Engineer: The target is a bacterial cupin type-2 domain-containing protein.

Target sequence: MKIIACGSVPTVIAPEKYFTGRVLQTPIIEKEPPARLRATLVSFEPGARTHWHTHPLGQTLYVTAGAGLVQTWDGPIQEIRAGDVISFAPGEKHWHGAAPKSAMTHIAMQEALDGVHADWLETVSAEQYGG

Starting binder: GGGDDDDDAELARLEREMDRYLDLAIDYLRRYQRARANGDDERAALFYRFHRRAAKAESEALDQYYRVARRR

Predicted starting complex, target first:
């Protein structure tokens, strides 16, 4: 058994090539092969969001604080809030982030497939985000 | 190295690698999609393998990026 104390793992600013706006990431767990689980605590400033992306084995989000937005490529923008669980299917193109005037924090959970955790795609434009 | 300057240089190198592999991964994904649409199963299989290879390289560079970033 291993306990990882809250605040003992450094938080990093997410790379701008995958996120728009200021996003903070704190690892929760990164399993070594043959396990494949990765979980990250992700905090979005108001208006911040991921780029469009997919996960080869899907992704699950659990919102821990605030108000956010989620959208699949062919679907409407939907609001999410603390306590909500969001399950994206394998290969389902999507984005998620904070609402325009509220920060949002969620846990993101996914499994790697052959070393790939995500397939990152284009930015979510201000027009798409507003729309 | 162990200094901040060494870590900054390594982060910059990893960002360039991530950019390169991201561009390749997207390009091969588009080629795969076009081959699928044309019914060219042989090319589709080839481009999907190249897409997966590029995506894996990107994932590995990103993992190293986070390891270096956490040292700061």

Analyst: All structures and binding effects here are computed, and would need experiments to confirm them.

Engineer: What does M18Q/I26M do, in the binder's first helix?

Analyst: It ranks far lower than the starting design, which stays the reference. Binder M18 lies against the target's loop residues P15, K17 and Y18, and binder I26 against target L121. Glutamine may suit that ring-lined patch poorly, but the model cannot place this candidate reliably, so the cause is uncertain.

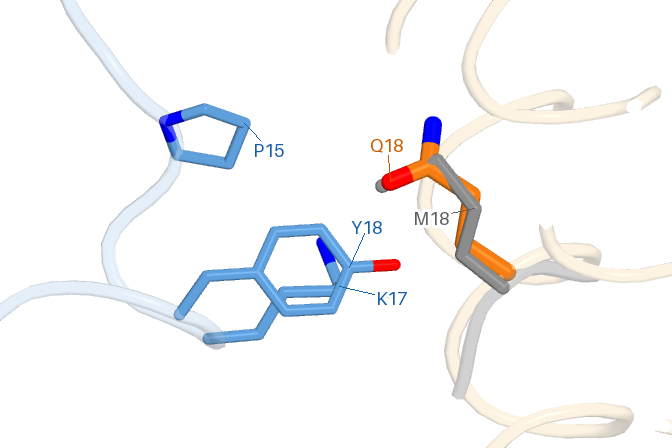
M18Q near target P15, K17 and Y18, with the old side chain gray, the new one orange and target residues blue. Throughout, dashed lines are the polar contacts of just the one model drawn; the description keeps to bonds found in a majority of the models.

Engineer: How about D7L/I26L in the first helix, with S59N in the second?

Analyst: That is a better predicted binder and becomes the reference. Binder position 7 stays off the target, and L26 keeps the contact with target L121. Where S59 only grazes the target's G115–A118 loop, N59 rests against V116 and H117, hydrogen-bonding to H117 and to the backbone of H117 and A118. An amide suits exposed backbone because it both donates and accepts hydrogen bonds. Binder R52 also gains a salt bridge to target D119, and binder K56 meets target G115. N59 is a plausible cause, though the substitutions arrive together.

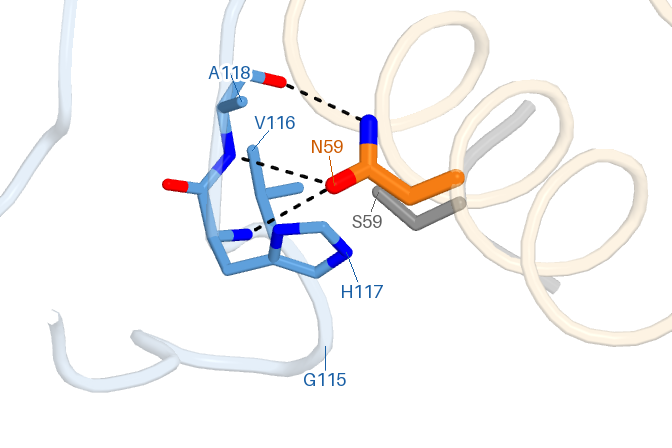
S59N beside target G115, V116, H117 and A118.

Engineer: And Q33K/Y65W on top of that?

Analyst: It ranks higher, so both carry forward. Binder position 33, in the first helix, makes no lasting contact either way. In the second helix, W65 lies against target P15, as Y65 does. Tryptophan's broader ring may cover the proline better, but the unchanged contacts don't establish that.

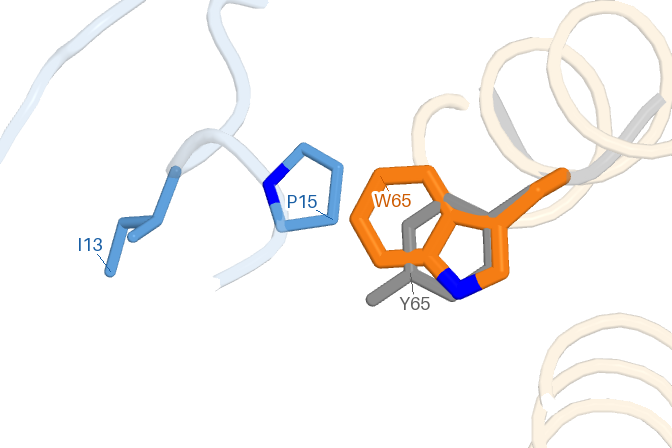
Y65W with target I13 and P15.

Engineer: What about R30A/E42R, one in each helix?

Analyst: The ranking is essentially level, and the reference stays. Neither binder position engages the target before or after, which may be why the charge changes are tolerated.

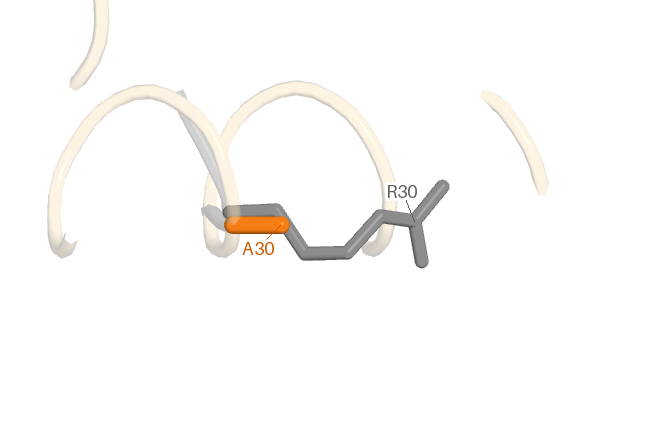
R30A, with no target residue close enough to be drawn.

Engineer: Next is R52A/K56F/R70Y, all along the second helix.

Analyst: By the model, it is much less likely to bind. Alanine loses binder R52's salt bridge to target D119 and its contact with V116. Binder F56 adds target V116 to its G115 contact, and Y70 touches target P10, V12 and P27 just as R70 does. The lost bridge is a suspect, although all three substitutions remove positive charge.

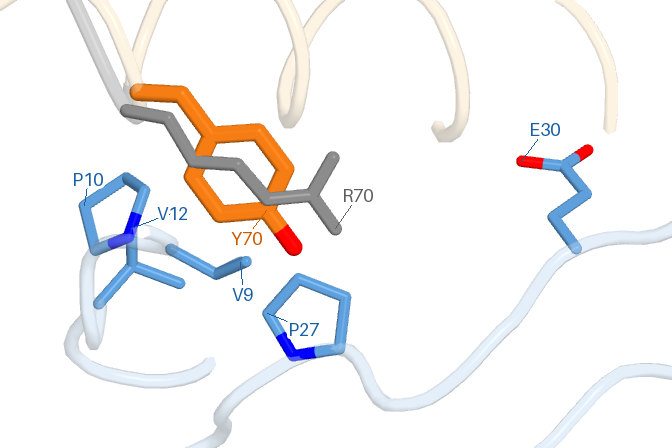
R70Y among target V9, P10, V12, P27 and E30.

Engineer: What happens with K33Q/N59S/W65Y, which restores three starting residues?

Analyst: It ranks far lower. Binder Q33 stays off the target and Y65 still meets target P15, but S59 loses the hydrogen bonds to target H117 and A118. This candidate differs from the previous reference only at position 59, and that design trails the current one by a smaller margin, which supports a real contribution from asparagine.

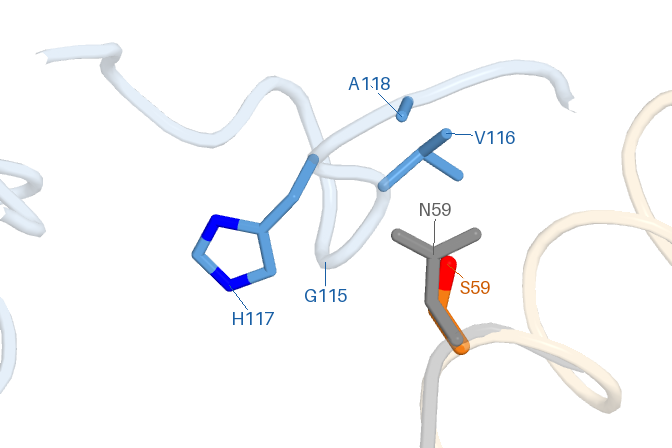
N59S beside target G115, V116, H117 and A118.

Engineer: How does L22H/K56P/R70E fare?

Analyst: It is a much poorer predicted binder. In the first helix, H22 keeps L22's contact with target W120 but loses K17. Binder E70 retains only target V12, giving up P10 and P27, and brings negative charge near target E30. Binder P56 touches target G115 and V116, but proline tends to distort helices. That could explain why nearby R52, A55 and E58 also lose contacts.

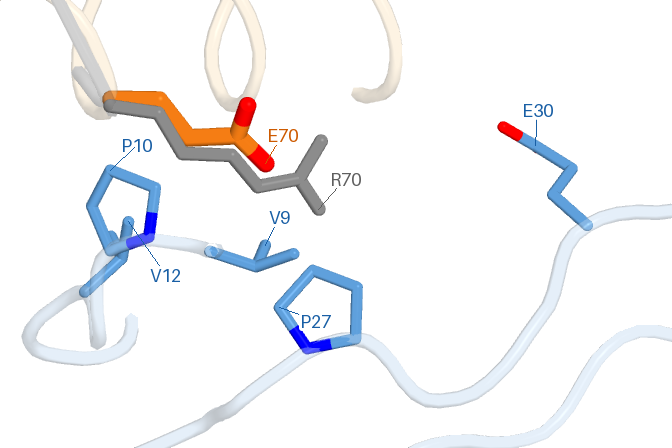
R70E with target V9, P10, V12, P27 and E30.

Engineer: And M18V/N59I?

Analyst: It ranks far below the reference, with no dependable bound arrangement to inspect. In the reference, binder M18 touches target Y18, and N59 hydrogen-bonds to the H117–A118 segment. Valine has less reach than methionine, and isoleucine's side chain cannot hydrogen-bond, so either could contribute.

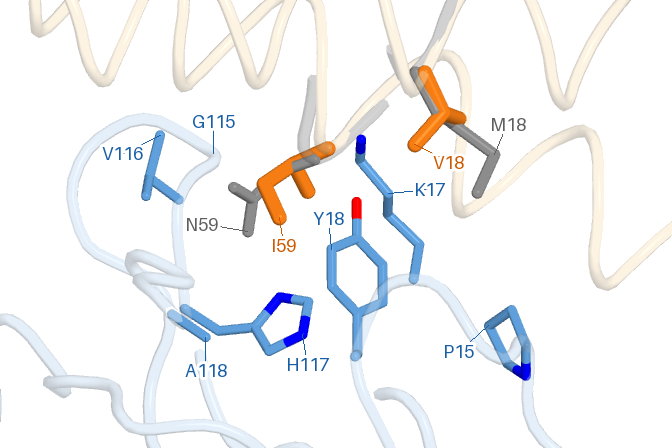
N59I and M18V with target P15, K17, Y18 and the G115–A118 loop.

Engineer: What does L22V/E58F/D63S give?

Analyst: A design far less likely to bind, by the model. Binder V22 meets target Y18 instead of K17 and W120. In the second helix, F58 contacts target Y18 and W120 but cannot make E58's hydrogen bond to Y18. Binder S63 reduces the salt bridge with target R38 to a hydrogen bond, and N59 loses part of its hold on target H117. The added aromatic contact apparently fails to compensate.

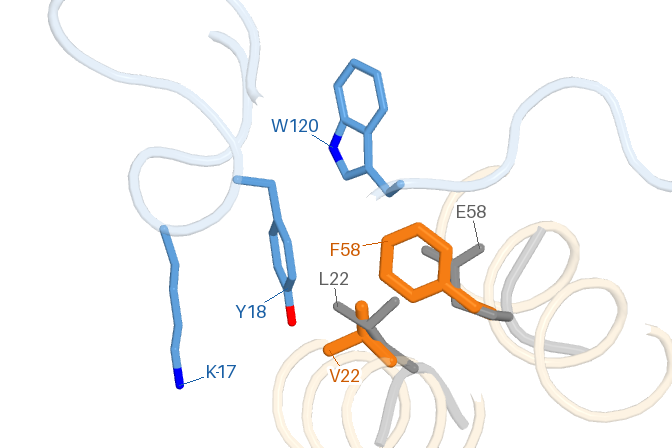
E58F and L22V near target K17, Y18 and W120.

Engineer: N59D/D63N swaps an amide and an acid. How does that compare?

Analyst: It ranks lower. Binder D59 still hydrogen-bonds to target H117 but loses the A118 backbone, plausibly because aspartate lacks the amide's donor. Binder N63 hydrogen-bonds to target R38 without the charge pairing. Net charge is unchanged, so where the charge sits seems to matter.

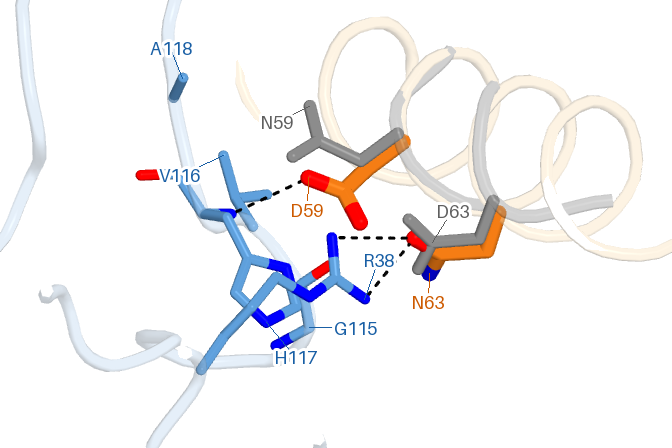
N59D and D63N with target R38 and the G115–A118 loop.

Engineer: What about R52Y/L62Y/A69P in the second helix?

Analyst: Predicted binding is much poorer. Binder Y52 trades the salt bridge to target D119 for contact with D114 and a hydrogen bond to the L113 backbone. Binder Y62 extends beyond L62's partner, target Y18, to P15 and Q25, while binder Y66 loses its P15 contact and Q25 hydrogen bond, suggesting that the tyrosines compete. Binder P69 loses alanine's contact with target V12 and may disturb the helix.

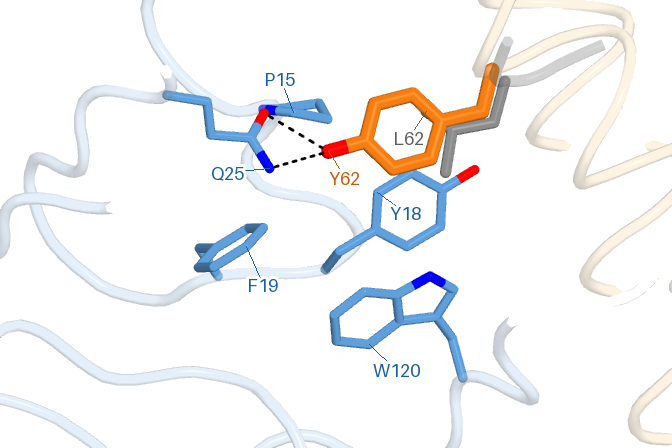
L62Y among target P15, Y18, F19, Q25 and W120.

Engineer: And A55V/E58D/Y66I, on the same helix?

Analyst: That candidate is less likely to bind, by the model. Binder V55 adds target D119 to its V116 contact, and D58 preserves the hydrogen bond to target Y18. The clearest loss is at binder 66. Tyrosine lies against target V12, P15 and Q25 and hydrogen-bonds to Q25, whereas isoleucine merely brushes Q25. The missing ring and hydroxyl probably matter.

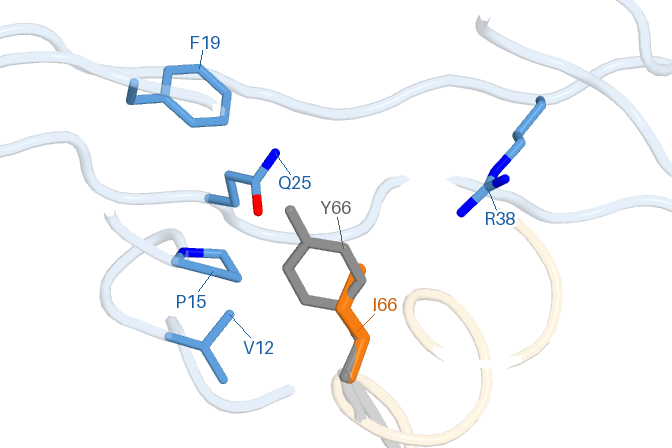
Y66I with target V12, P15, F19, Q25 and R38.

Engineer: How does M18N/A55F/Y66L do?

Analyst: It ranks much lower. Binder N18 replaces methionine's nonpolar contact with hydrogen bonds to target K17 and Y18. Binder F55 spreads from target V116 to D119 and W120, perhaps displacing binder L22, which loses W120. Binder L66 only skims tyrosine's partners, again suggesting that an aliphatic side chain is no substitute there.

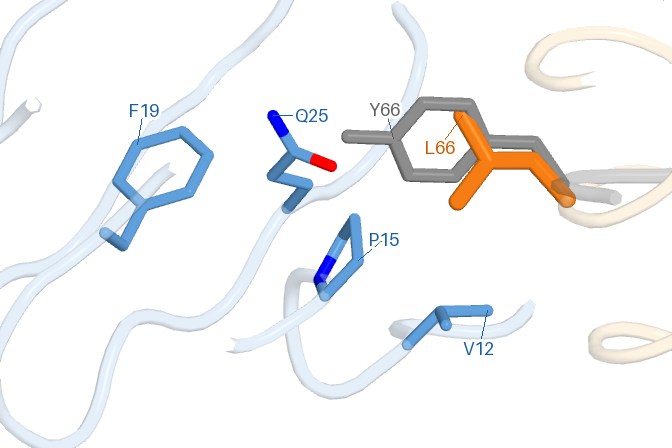
Y66L near target V12, P15, F19 and Q25.

Engineer: What comes of L22I/E58R/L62N?

Analyst: A far poorer predicted binder. Binder I22 exchanges target W120 for Y18. Binder R58 leaves target Y18 for a salt bridge with D119 and a hydrogen bond to the A118 backbone, while N62 hardly reaches Y18. Binder N59 also loses its hydrogen bonds to target H117. The new bridge seems to come at the expense of established contacts.

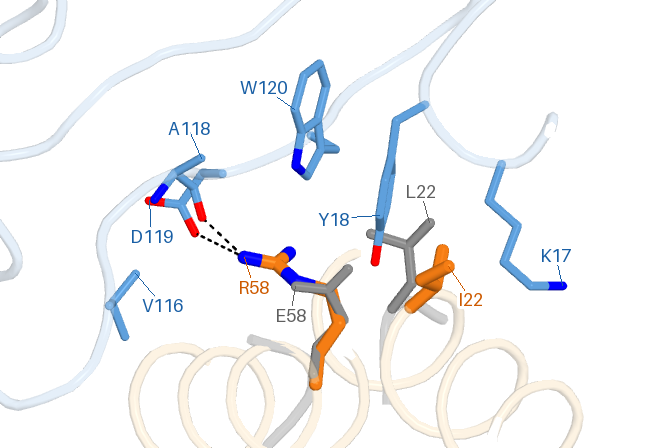
E58R and L22I with target K17, Y18, V116, A118, D119 and W120.

Engineer: And R52Y/E58P/Y66K?

Analyst: It falls far down the ranking, and the model settles on no reliable complex. The substitutions remove the binder side chains that bond to target D119, Y18 and Q25, and put proline mid-helix. Any of these could hurt.

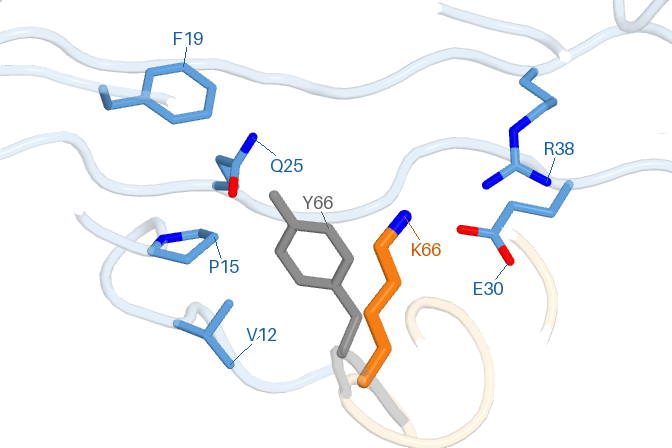
Y66K, laid onto the earlier design's pose, with target V12, P15, F19, Q25, E30 and R38.

Engineer: What about R34Q in the first helix with H51N/L62T in the second?

Analyst: R34Q/H51N/L62T ranks higher and becomes the reference. Binder position 34 stays off the target, N51 drops histidine's faint contact with target D119, and the smaller T62 still touches target Y18. Binder R52 and E58 lose nonpolar contact with target V116 and Y18, respectively, but keep their polar bonds. The contacts don't explain the gain.

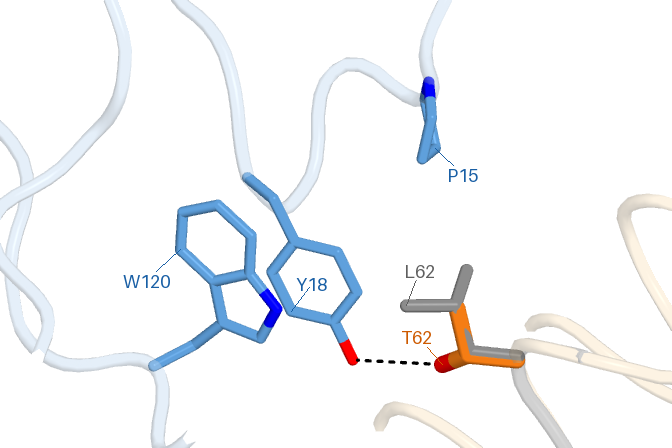
L62T beside target P15, Y18 and W120.

Engineer: Which design is best overall, and what does this target want?

Analyst: That last candidate, carrying D7L/I26L/Q33K/R34Q/H51N/S59N/L62T/Y65W. It ranks far above the start, with a confidently predicted interface.

Final binder: GGGDDDLDAELARLEREMDRYLDLALDYLRRYKQARANGDDERAALFYRFNRRAAKAENEATDQWYRVARRR

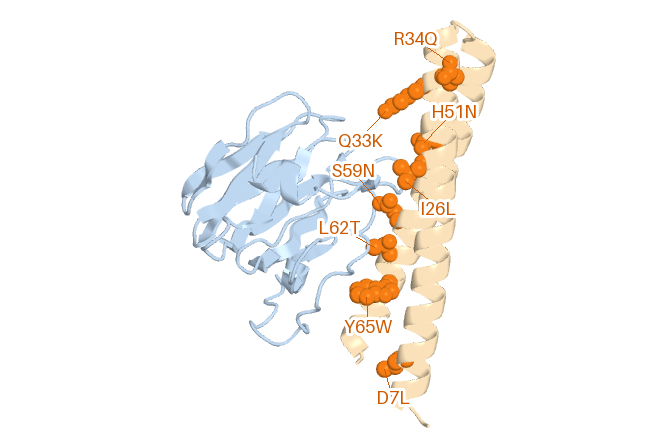
The whole final complex, with the target pale blue, the binder pale orange and side chains that differ from the start as orange spheres.

Analyst: The predictions favor a binder whose second helix carries most of the interface. The best-supported choice is asparagine at 59, bonding to target H117 and the neighboring backbone. Other preferences are inferred from grouped substitutions. They include binder R52 opposite target D119, D63 opposite target R38, and an acid at 58 to hydrogen-bond with target Y18.

Around target P10, V12, P15 and P27, the predictions favor binder W65, Y66, a small A69 and a long R70, with the tyrosine also bonding to target Q25. Compact side chains suit binder 55 and 62. In the first helix, nonpolar M18 and L22 cover target Y18 and W120, while D19 pairs with target K17.

The predictions disfavor helical prolines, lost salt bridges, replacing Y66, and bulky additions that gain contacts at their neighbors' expense.